# A nanobody interface on a HigA family antidote protein

The target was an addiction module antidote protein of the HigA family.

Target sequence: MTDFTTFETPAPHPGEHLREDYLPDYGLTAGALARAMGLKDRTRIERLIREKQPVTADTALRLARVFGTSADFWINLQTTHDLSKAAIAARDDLAKIQPLAPR

Starting nanobody, numbered sequentially along the chain: QVQLVESGGGSVQAGGSLRLSCAASGNTSIIYSMGWFRQGPGKEREGVASIWLKKGYIYYTDSVKGRFTISQDNAKNTIYLQMNSLKPEDTAMYFCAGARRGQLGYLNVEDYAYWGRGTQVTVSS

Modelled complex:
């Protein structure tokens, strides 16, 4: 179980992985990827690689088909980014919360 | 197709230092993150530190922050773990791990597909 309160900086946004690794490794532009994903235009991919919007379930499913990954991989990248960012921002507040016991 | 070999383990007294190395060989171009894990007697394997080789992102478990430093030498396909101010609680088998495309590469055992056989670190009080 990952303790995100140990992160000193947020885990990378999935857009960084797409921009820095996947697009170059496959020789794809944002427009070409959008077409391969069956999208109407490249705006969704452009915003994703600029880290201006999250990976949604629909985007994760389409990326998984194109790149041969699981959809969960893309969701987990987004979740790890979101949780690490939130944990860093709220570290002191979170440390004060005590678990409850079930009846 | 990827082999990871740890070295540098041993016995030290509390307060001492050790430096672990993990050399990767084989098809190393598929590995984008490497990490150190440890398993103490009767305990589950836990993440210690990880490094993303291209961008240099580094993650530590809280119990080692300020005492352990992960680093890399990309020319040698090798990562290191400098362990200072060692405590008896650090006693464990230390494992090197590698993550490929499609794996997360943070501090969970499930993030990694490739594993070394481990090197023992024993810290006496």
């Amino acid at each position: 179980m990952t303790d995100f309160t140990t992160f000193e900086t947020p885990a990378p946004h999935p857009g960084e992985h797409l921009r820095e690794d996947y697009l170059p490794d496959y020789g794809l532009t944002a427009g070409a990827l959008a077409r391969a994903m069956g999208l109407k235009d490249r705006t969704r991919i452009e915003r994703l690689i600029r880290e201006k919007q999250p990976v949604t379930a629909d985007t994760a499913l389409r990326l998984a088909r194109v790149f041969g990954t699981s959809a969960d991989f893309w969701i987990n990248l987004q979740t790890t980014h979101d949780l690490s960012k939130a944990a860093i921002a709220a570290r002191d507040d979170l440390a004060k919360i005590q678990p409850l016991a079930p009846r | 197709q990827v082999q990871l070999v740890e070295s540098g383990g041993g016995s030290v007294q509390a307060g001492g230092s050790l430096r672990l190395s993990c050399a990767a060989s084989g098809n190393t171009s598929i590995i984008y993150s490497m990490g150190w894990f440890r398993q103490g007697p009767g305990k589950e394997r836990e993440g210690v530190a990880s490094i993303w080789l291209k961008k240099g992102y580094i993650y530590y478990t809280d119990s080692v922050k300020g005492r352990f430093t992960i680093s890399q030498d990309n020319a040698k396909n090798t990562i290191y773990l400098q362990m200072n101010s060692l405590k008896p609680e650090d006693t464990a088998m230390y494992f090197c791990a590698g993550a490929r495309r499609g794996q997360l590469g943070y501090l969970n055992v499930e993030d990694y597909a490739y594993w070394g056989r481990g090197t023992q670190v024993t810290v006496s009080s």

The structures and the effects on binding described here were all computed by modelling the complex; none was measured.

## The CDR3 loop and its CDR2 neighbor

The first step made one mutation in CDR3, Q103G. One would expect the Q103G variant, compared with the parent, to bind the target more weakly. Q103 had made only a light contact with the target's F73, on a helix, and G103 made much the same one. The contacts therefore did not account for the loss. Glycine gives a loop more backbone freedom, which may have made the binding shape harder to hold. The starting design remained the parent.

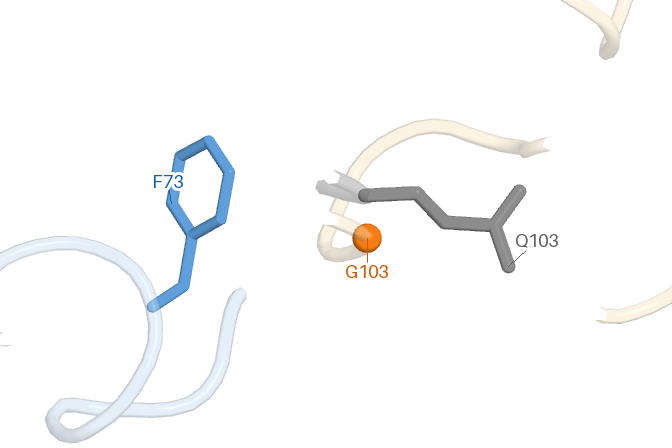
Close-up of Q103G near the target's F73, with the old side chain in gray, the new one in orange and the target residue in blue. These views use one predicted model apiece and draw its polar contacts as dashes; the text follows the consensus of the predictions, so the two can differ.

The second step combined Y59H in CDR2 with Y106E in CDR3. In terms of binding the target, the pair presumably made the binder far inferior to the parent. Y59 had packed against the target's F7, and Y106 had rested on F7, A11, P12 and T80. The model gave no reliable placement for the double mutant, so its new contacts cannot be described. A charged glutamate probably suited this largely nonpolar surface poorly, but the two mutations were not separated here. The parent was unchanged.

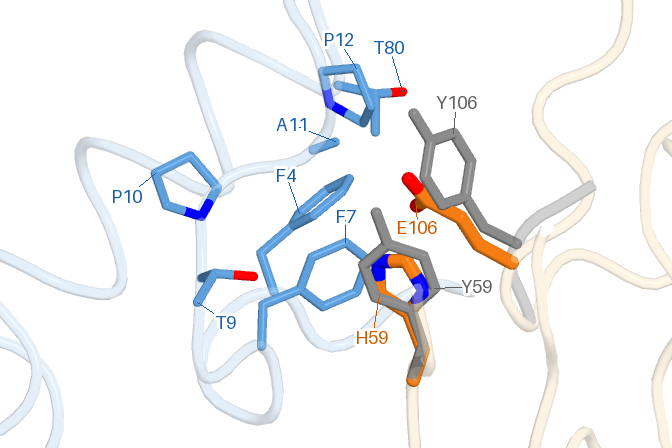
Close-up of Y59H and Y106E, laid onto the earlier design's pose, with the target's F4, F7, T9, P10, A11, P12 and T80.

The third step changed Y112, near the end of CDR3, by the mutation Y112F. Predicted binding with Y112F improved. Neither the tyrosine nor the phenylalanine touched the target steadily, so any benefit was indirect. Elsewhere, W52 of the binder gained packing on the target's E16, while Y106 lost its packing on F7. These small shifts did not explain the gain; the mutation removed only a hydroxyl group, which may have suited the binder's own packing. Y112F was carried forward into the new parent.

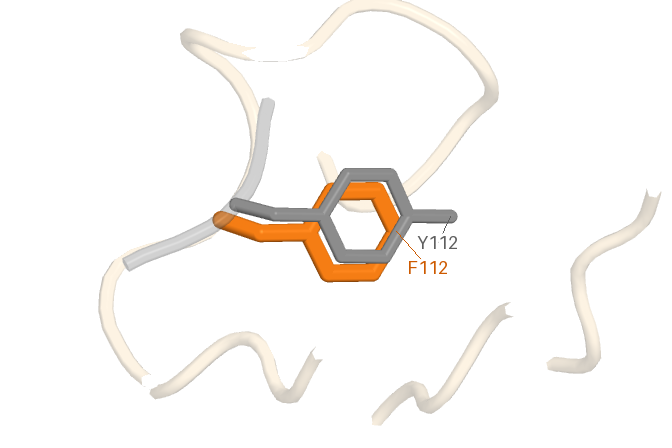
Close-up of Y112F, with no target residue near enough to be drawn.

## The contact residues of CDR3

The fourth step made two CDR3 mutations, R101W and L104F. The binder with both was predicted to be a much weaker hit than the parent. R101 had packed on the target's Y22 and D25 and formed a salt bridge with D25, while L104 had packed on F73, N76 and L77. No dependable pose was obtained for the variant. Tryptophan cannot replace arginine's positive charge beside D25, which may have contributed, but the share due to L104F is unknown. The parent stayed as it was.

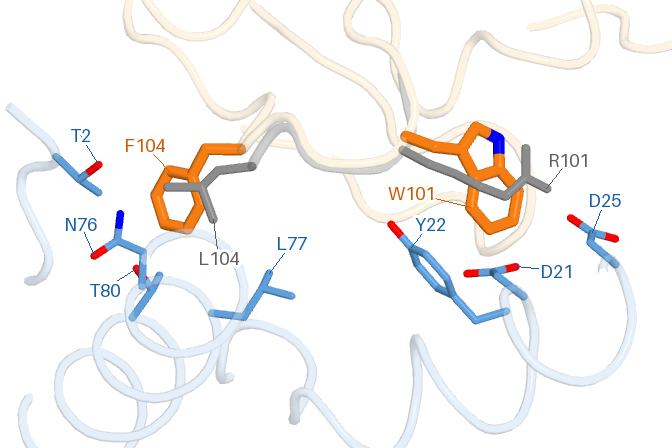
Close-up of R101W and L104F with the target's T2, D21, Y22, D25, N76, L77 and T80.

The fifth step returned to position 106 with a single mutation, Y106R. It was likely a major setback. In this parent, Y106 packed on the target's A11, P12 and T80, where an aromatic ring can cover nonpolar surface. The model could not place the arginine variant with confidence. The likely reason is that a charged side chain gains little from alanine and proline. Because Y106R was made alone, the predicted loss belonged to this position. The mutation was not kept.

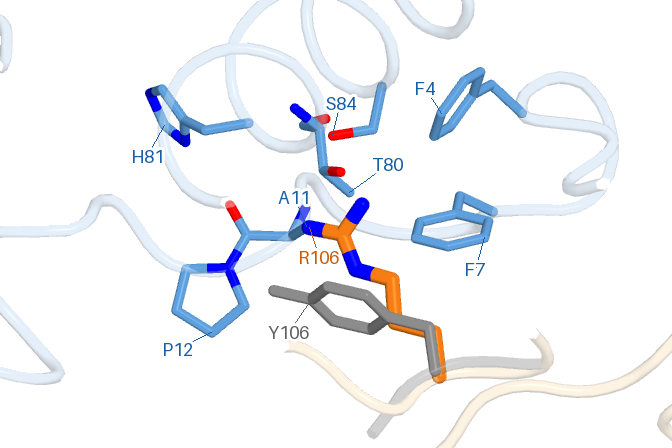
Close-up of Y106R, laid onto the earlier design's pose, with the target's F4, F7, A11, P12, T80, H81 and S84.

The sixth step paired Y106M with N108R, both in CDR3. One would expect this variant, compared with the parent, to bind the target much more weakly. M106 packed on the target's F7 and A11 but lost P12 and T80. N108 had packed on M1, and its side chain had hydrogen-bonded to the backbone of M1 and T2 and to T2 itself; R108 merely grazed T2. Also lost were a hydrogen bond from K54 to the backbone of E20 and the packing of L104 on F73. The missing polar contacts at 108 plausibly mattered, but the two mutations could not be told apart. The parent was retained.

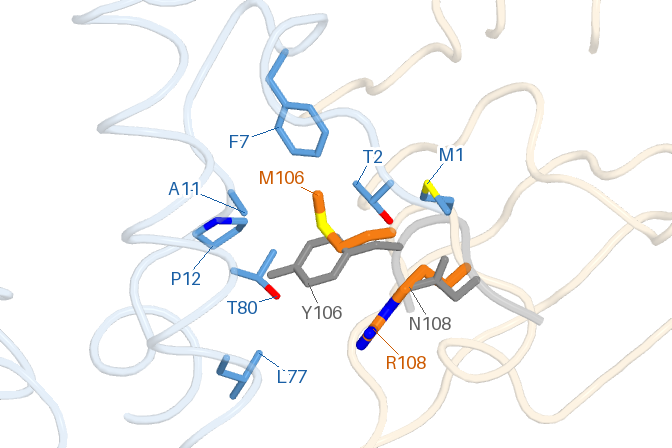
Close-up of Y106M and N108R with the target's M1, T2, F7, A11, P12, L77 and T80.

## The CDR2 tip and the middle of CDR3

The seventh step joined K54Y, at the tip of CDR2, to Q103L in CDR3. In terms of binding the target, the pair presumably made the binder far inferior to the parent. K54 had hydrogen-bonded to the backbone of the target's E20, and Q103 had lightly touched F73. No trustworthy pose emerged for the variant. Tyrosine lacks lysine's positive charge, a plausible drawback beside the acidic E20 and D21, though Q103L may have been equally responsible. Neither mutation was carried forward.

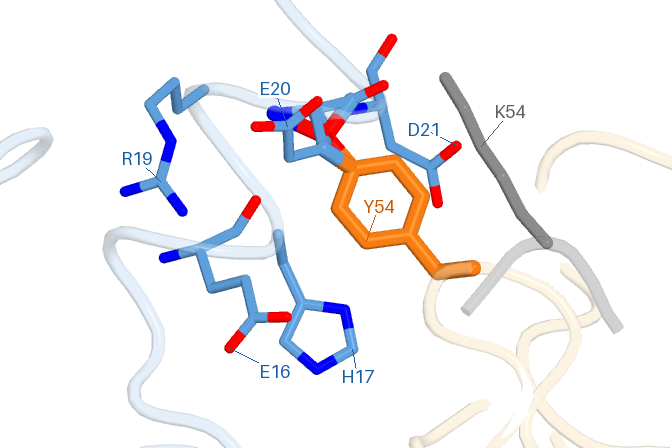
Close-up of K54Y with the target's E16, H17, R19, E20 and D21.

The eighth step tested Y106V alone. Predicted binding with Y106V worsened markedly. The tyrosine's packing on the target's A11, P12 and T80 gave way to faint contact with F7 and T80. Y59 gained packing on A11, but the backbone hydrogen bond from G102 to Y22 disappeared. Valine is nonpolar but much smaller than tyrosine, and it probably left part of this surface uncovered. The parent kept its tyrosine.

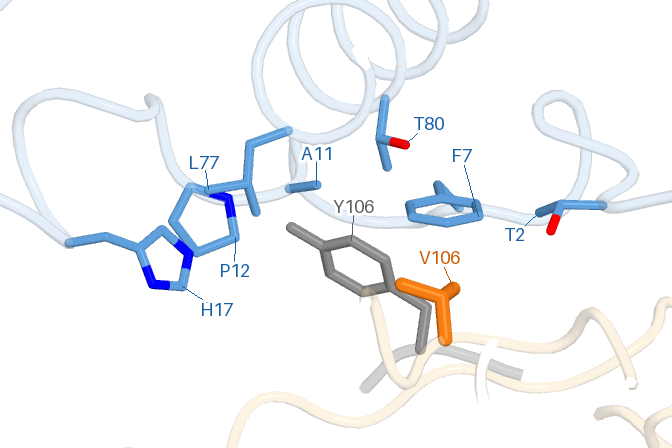
Close-up of Y106V with the target's T2, F7, A11, P12, H17, L77 and T80.

The ninth step moved one residue along CDR3, to L107G. The binder with L107G was predicted to be a stronger hit than the parent. L107 had made no steady contact with the target, whereas the backbone of G107 hydrogen-bonded to the backbone of M1 and to T2. Y59 also gained packing on T2 and a side-chain hydrogen bond to the backbone of D3. K55 exchanged a salt bridge with E16 for one with E20, and W52 lost its packing on P12 and E16. Removing the bulky leucine side chain may have let the loop's backbone come closer to the target. L107G joined Y112F in the new parent.

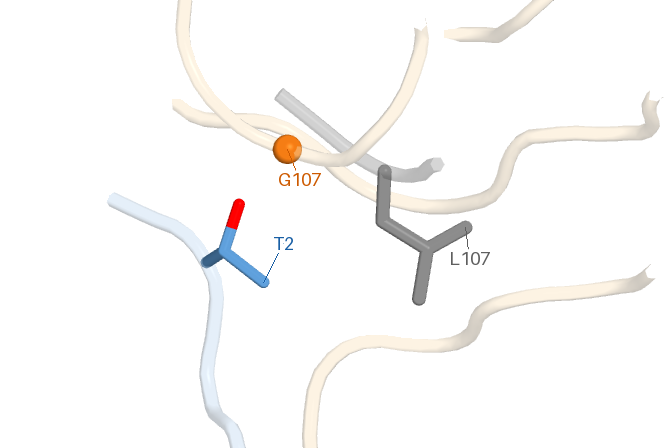
Close-up of L107G with the target's T2.

## The basic tip of CDR2 and the end of CDR3

The tenth step made the conservative mutation K54R in CDR2. It was likely a wash. K54 had no steady target contact in this parent, while R54 packed on the target's D21 and formed salt bridges with D21 and D25. Y32 gained a hydrogen bond to D25, and the backbone of G102 regained one to Y22. Arginine's positive charge suited this acidic patch, yet the added contacts brought no clear predicted gain, and they do not show why. Lysine stayed in the parent.

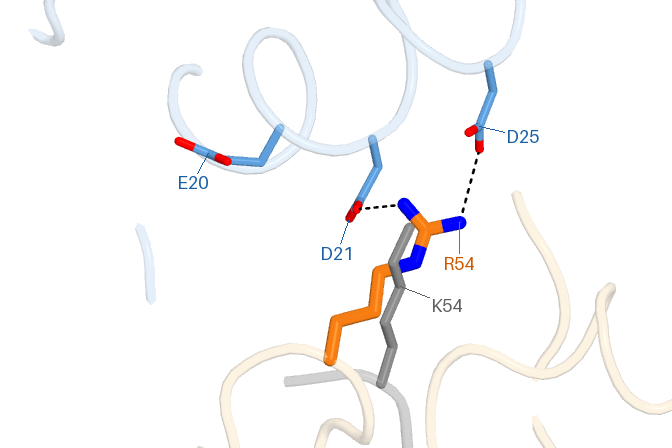
Close-up of K54R with the target's E20, D21 and D25.

The eleventh step combined K54R with Q103G. One would expect the double mutant, compared with the parent, to bind the target much more weakly. K54 still lacked a steady contact in the parent, and Q103 still touched F73 only lightly. The variant had no reliable pose. Since K54R alone had been level with this same parent, the loss pointed to Q103G or to the combination, and a more flexible glycine loop remains a possible reason. Neither mutation was retained.

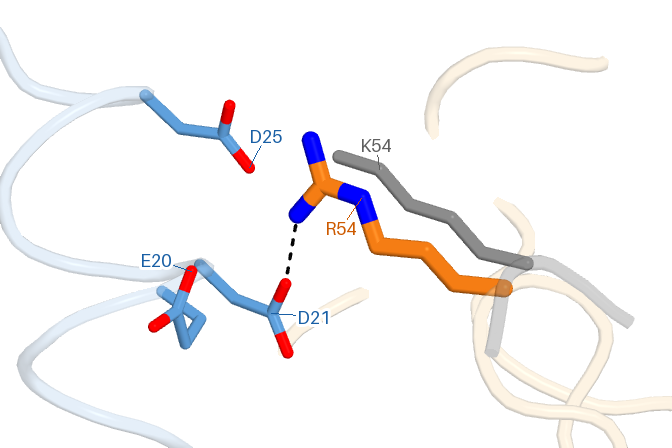
Close-up of K54R, made together with Q103G, with the target's E20, D21 and D25.

The twelfth step altered the end of CDR3 with D111R. In terms of binding the target, D111R presumably made the binder far inferior to the parent. D111 had barely met the target's T2, and no confident placement was found for R111. So slight a contact could not explain so large a loss. The mutation reversed a charge and added bulk, which may have disturbed the loop itself. The parent kept D111.

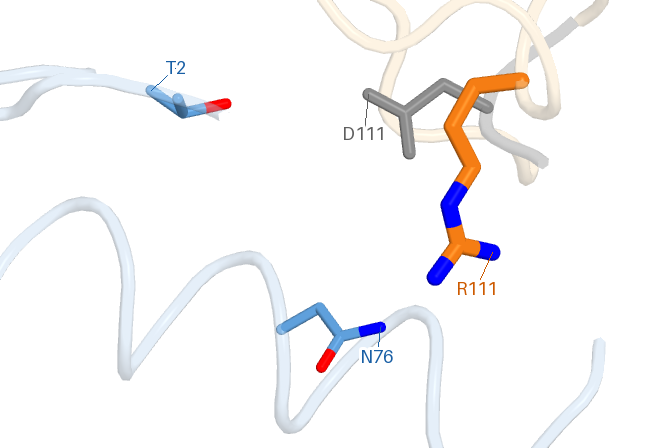
Close-up of D111R with the target's T2 and N76.

The thirteenth step changed both lysines at the CDR2 tip, K54R and K55L. Predicted binding with the pair improved. R54 formed a salt bridge with the target's D25. K55 had packed on E20 and paired with its charge; L55 instead packed on P12, E16, H17 and E20. Y32 gained packing on D21 and Y22 and a hydrogen bond to D25. In exchange, Y57 lost a hydrogen bond to E16, and Y59 lost its contacts with T2 and the backbone of D3. As K54R alone had been level with the same parent, the gain pointed to K55L or to the pairing, perhaps because leucine made broader nonpolar contact. Both mutations entered the new parent.

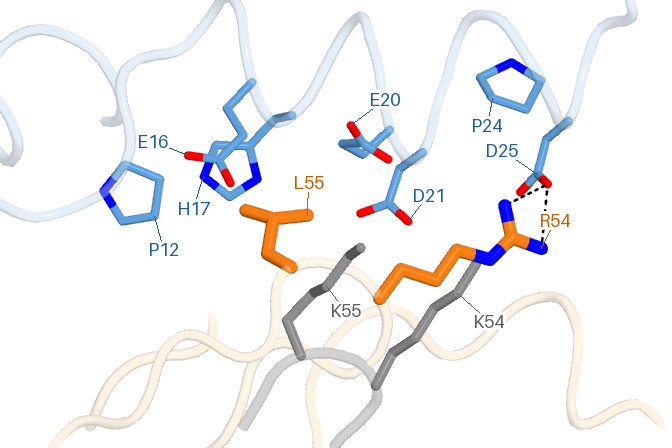
Close-up of K54R and K55L with the target's P12, E16, H17, E20, D21, P24 and D25.

## CDR1 and the residues around it

The fourteenth step made the mutation Y32E in CDR1. The binder with Y32E was predicted to be a weaker hit than the parent. Y32 had packed on the target's D21, Y22 and D25 and hydrogen-bonded to D25. E32 instead put a negative charge close to D21, and repulsion between them probably explains the loss. R101 gained salt bridges with D21 and D25, but R54 gave up its own with D25, packing on D21 instead, and L55 lost E20. The parent kept its tyrosine.

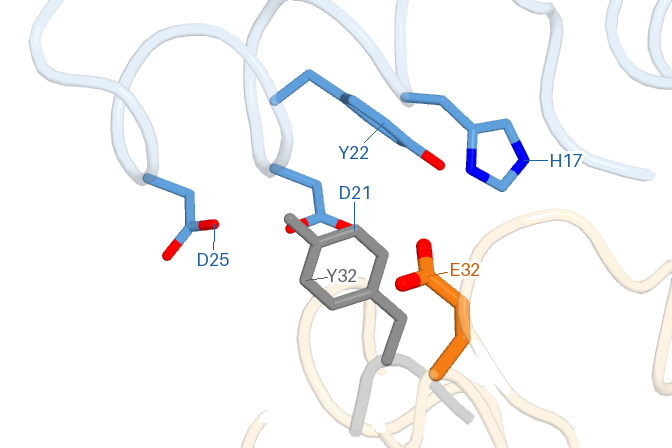
Close-up of Y32E with the target's H17, D21, Y22 and D25.

The fifteenth step paired R101K with Y106S in CDR3. It was likely a major setback. K101 kept R101's side-chain hydrogen bonds to the target's Y26 and to the backbone of F67, but lost the packing on Y22 and Y26. S106 made no steady contact where Y106 had covered F7, A11 and T80. Y57 also lost its packing on T9 and its hydrogen bond to that residue's backbone; new packing by W52 and R54 did not make up for this. Serine was probably too small and polar for the site, though the pair alone did not prove which mutation was to blame. The parent stood.

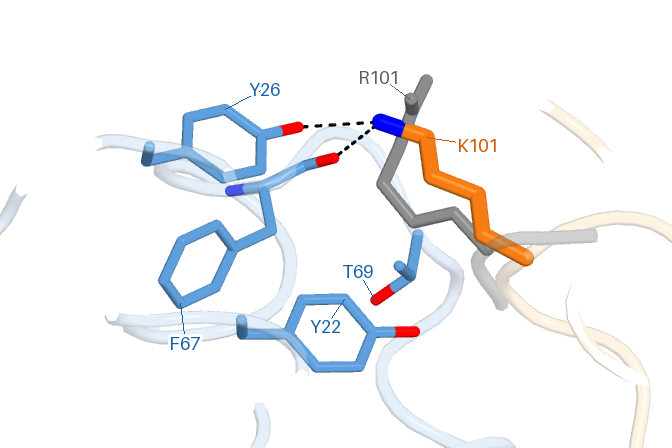
Close-up of R101K, made together with Y106S, with the target's Y22, Y26, F67 and T69.

The sixteenth step combined Y57F in CDR2 with R101K. One would expect this variant, compared with the parent, to bind the target about as tightly. F57 kept packing on the target's F7, A11 and P12 but lost T9, P10 and the hydrogen bond to the backbone of T9. K101 kept both hydrogen bonds and the packing on Y22. Y106 gained F4, while Y59 lost a hydrogen bond to T6. The retained aromatic ring and positive charge may explain why little changed. Neither mutation was adopted.

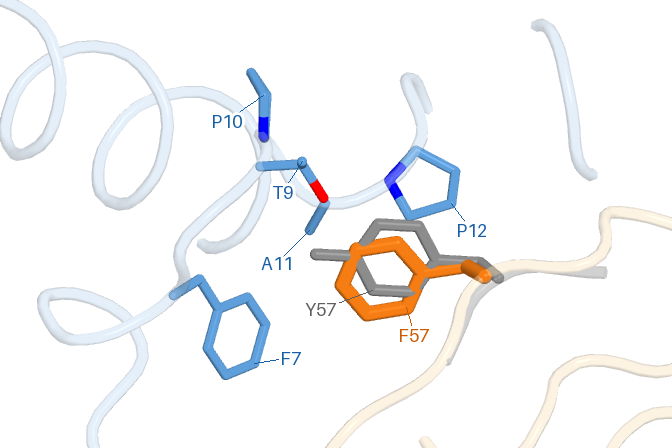
Close-up of Y57F, made together with R101K, with the target's F7, T9, P10, A11 and P12.

## The final complex

The best design overall was therefore the one from the thirteenth step, carrying Y112F, L107G, K54R and K55L. It was predicted to bind far better than the starting nanobody.

Final nanobody sequence: QVQLVESGGGSVQAGGSLRLSCAASGNTSIIYSMGWFRQGPGKEREGVASIWLRLGYIYYTDSVKGRFTISQDNAKNTIYLQMNSLKPEDTAMYFCAGARRGQLGYGNVEDFAYWGRGTQVTVSS

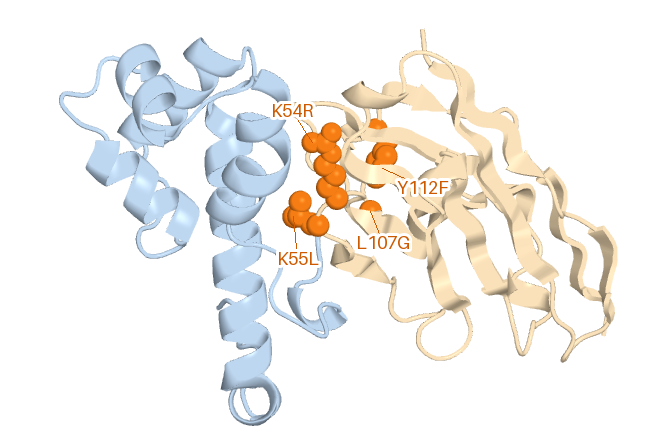
The whole final complex, with the target in pale blue, the binder in pale orange and the side chains that differ from the start as orange spheres.

## What this target wants from a binder

The predictions favored a large aromatic side chain at 106, set against the target's F7, A11, P12 and T80. Arginine and valine each failed there alone, and glutamate, methionine and serine failed in pairs; other aromatics were not tried. Position 57 also faced this nonpolar surface, and phenylalanine appeared tolerable there.

Beside the acidic D21 and D25, the predictions favored Y32 over glutamate and accepted lysine or arginine at 54. Position 101 seemed to tolerate either basic residue, whereas tryptophan failed there only in company with L104F. At 55, leucine was favored alongside R54, reaching P12 and H17.

Not every useful position touched the target through its side chain. Glycine at 107 brought backbone hydrogen bonds to M1 and T2, and phenylalanine at 112 helped without direct contact. Glycine was not a general remedy, however: Q103 was better left alone, as was D111 when arginine was the alternative. Keeping Y59, L104 and N108 is the cautious choice, since their replacements were tested only alongside other mutations.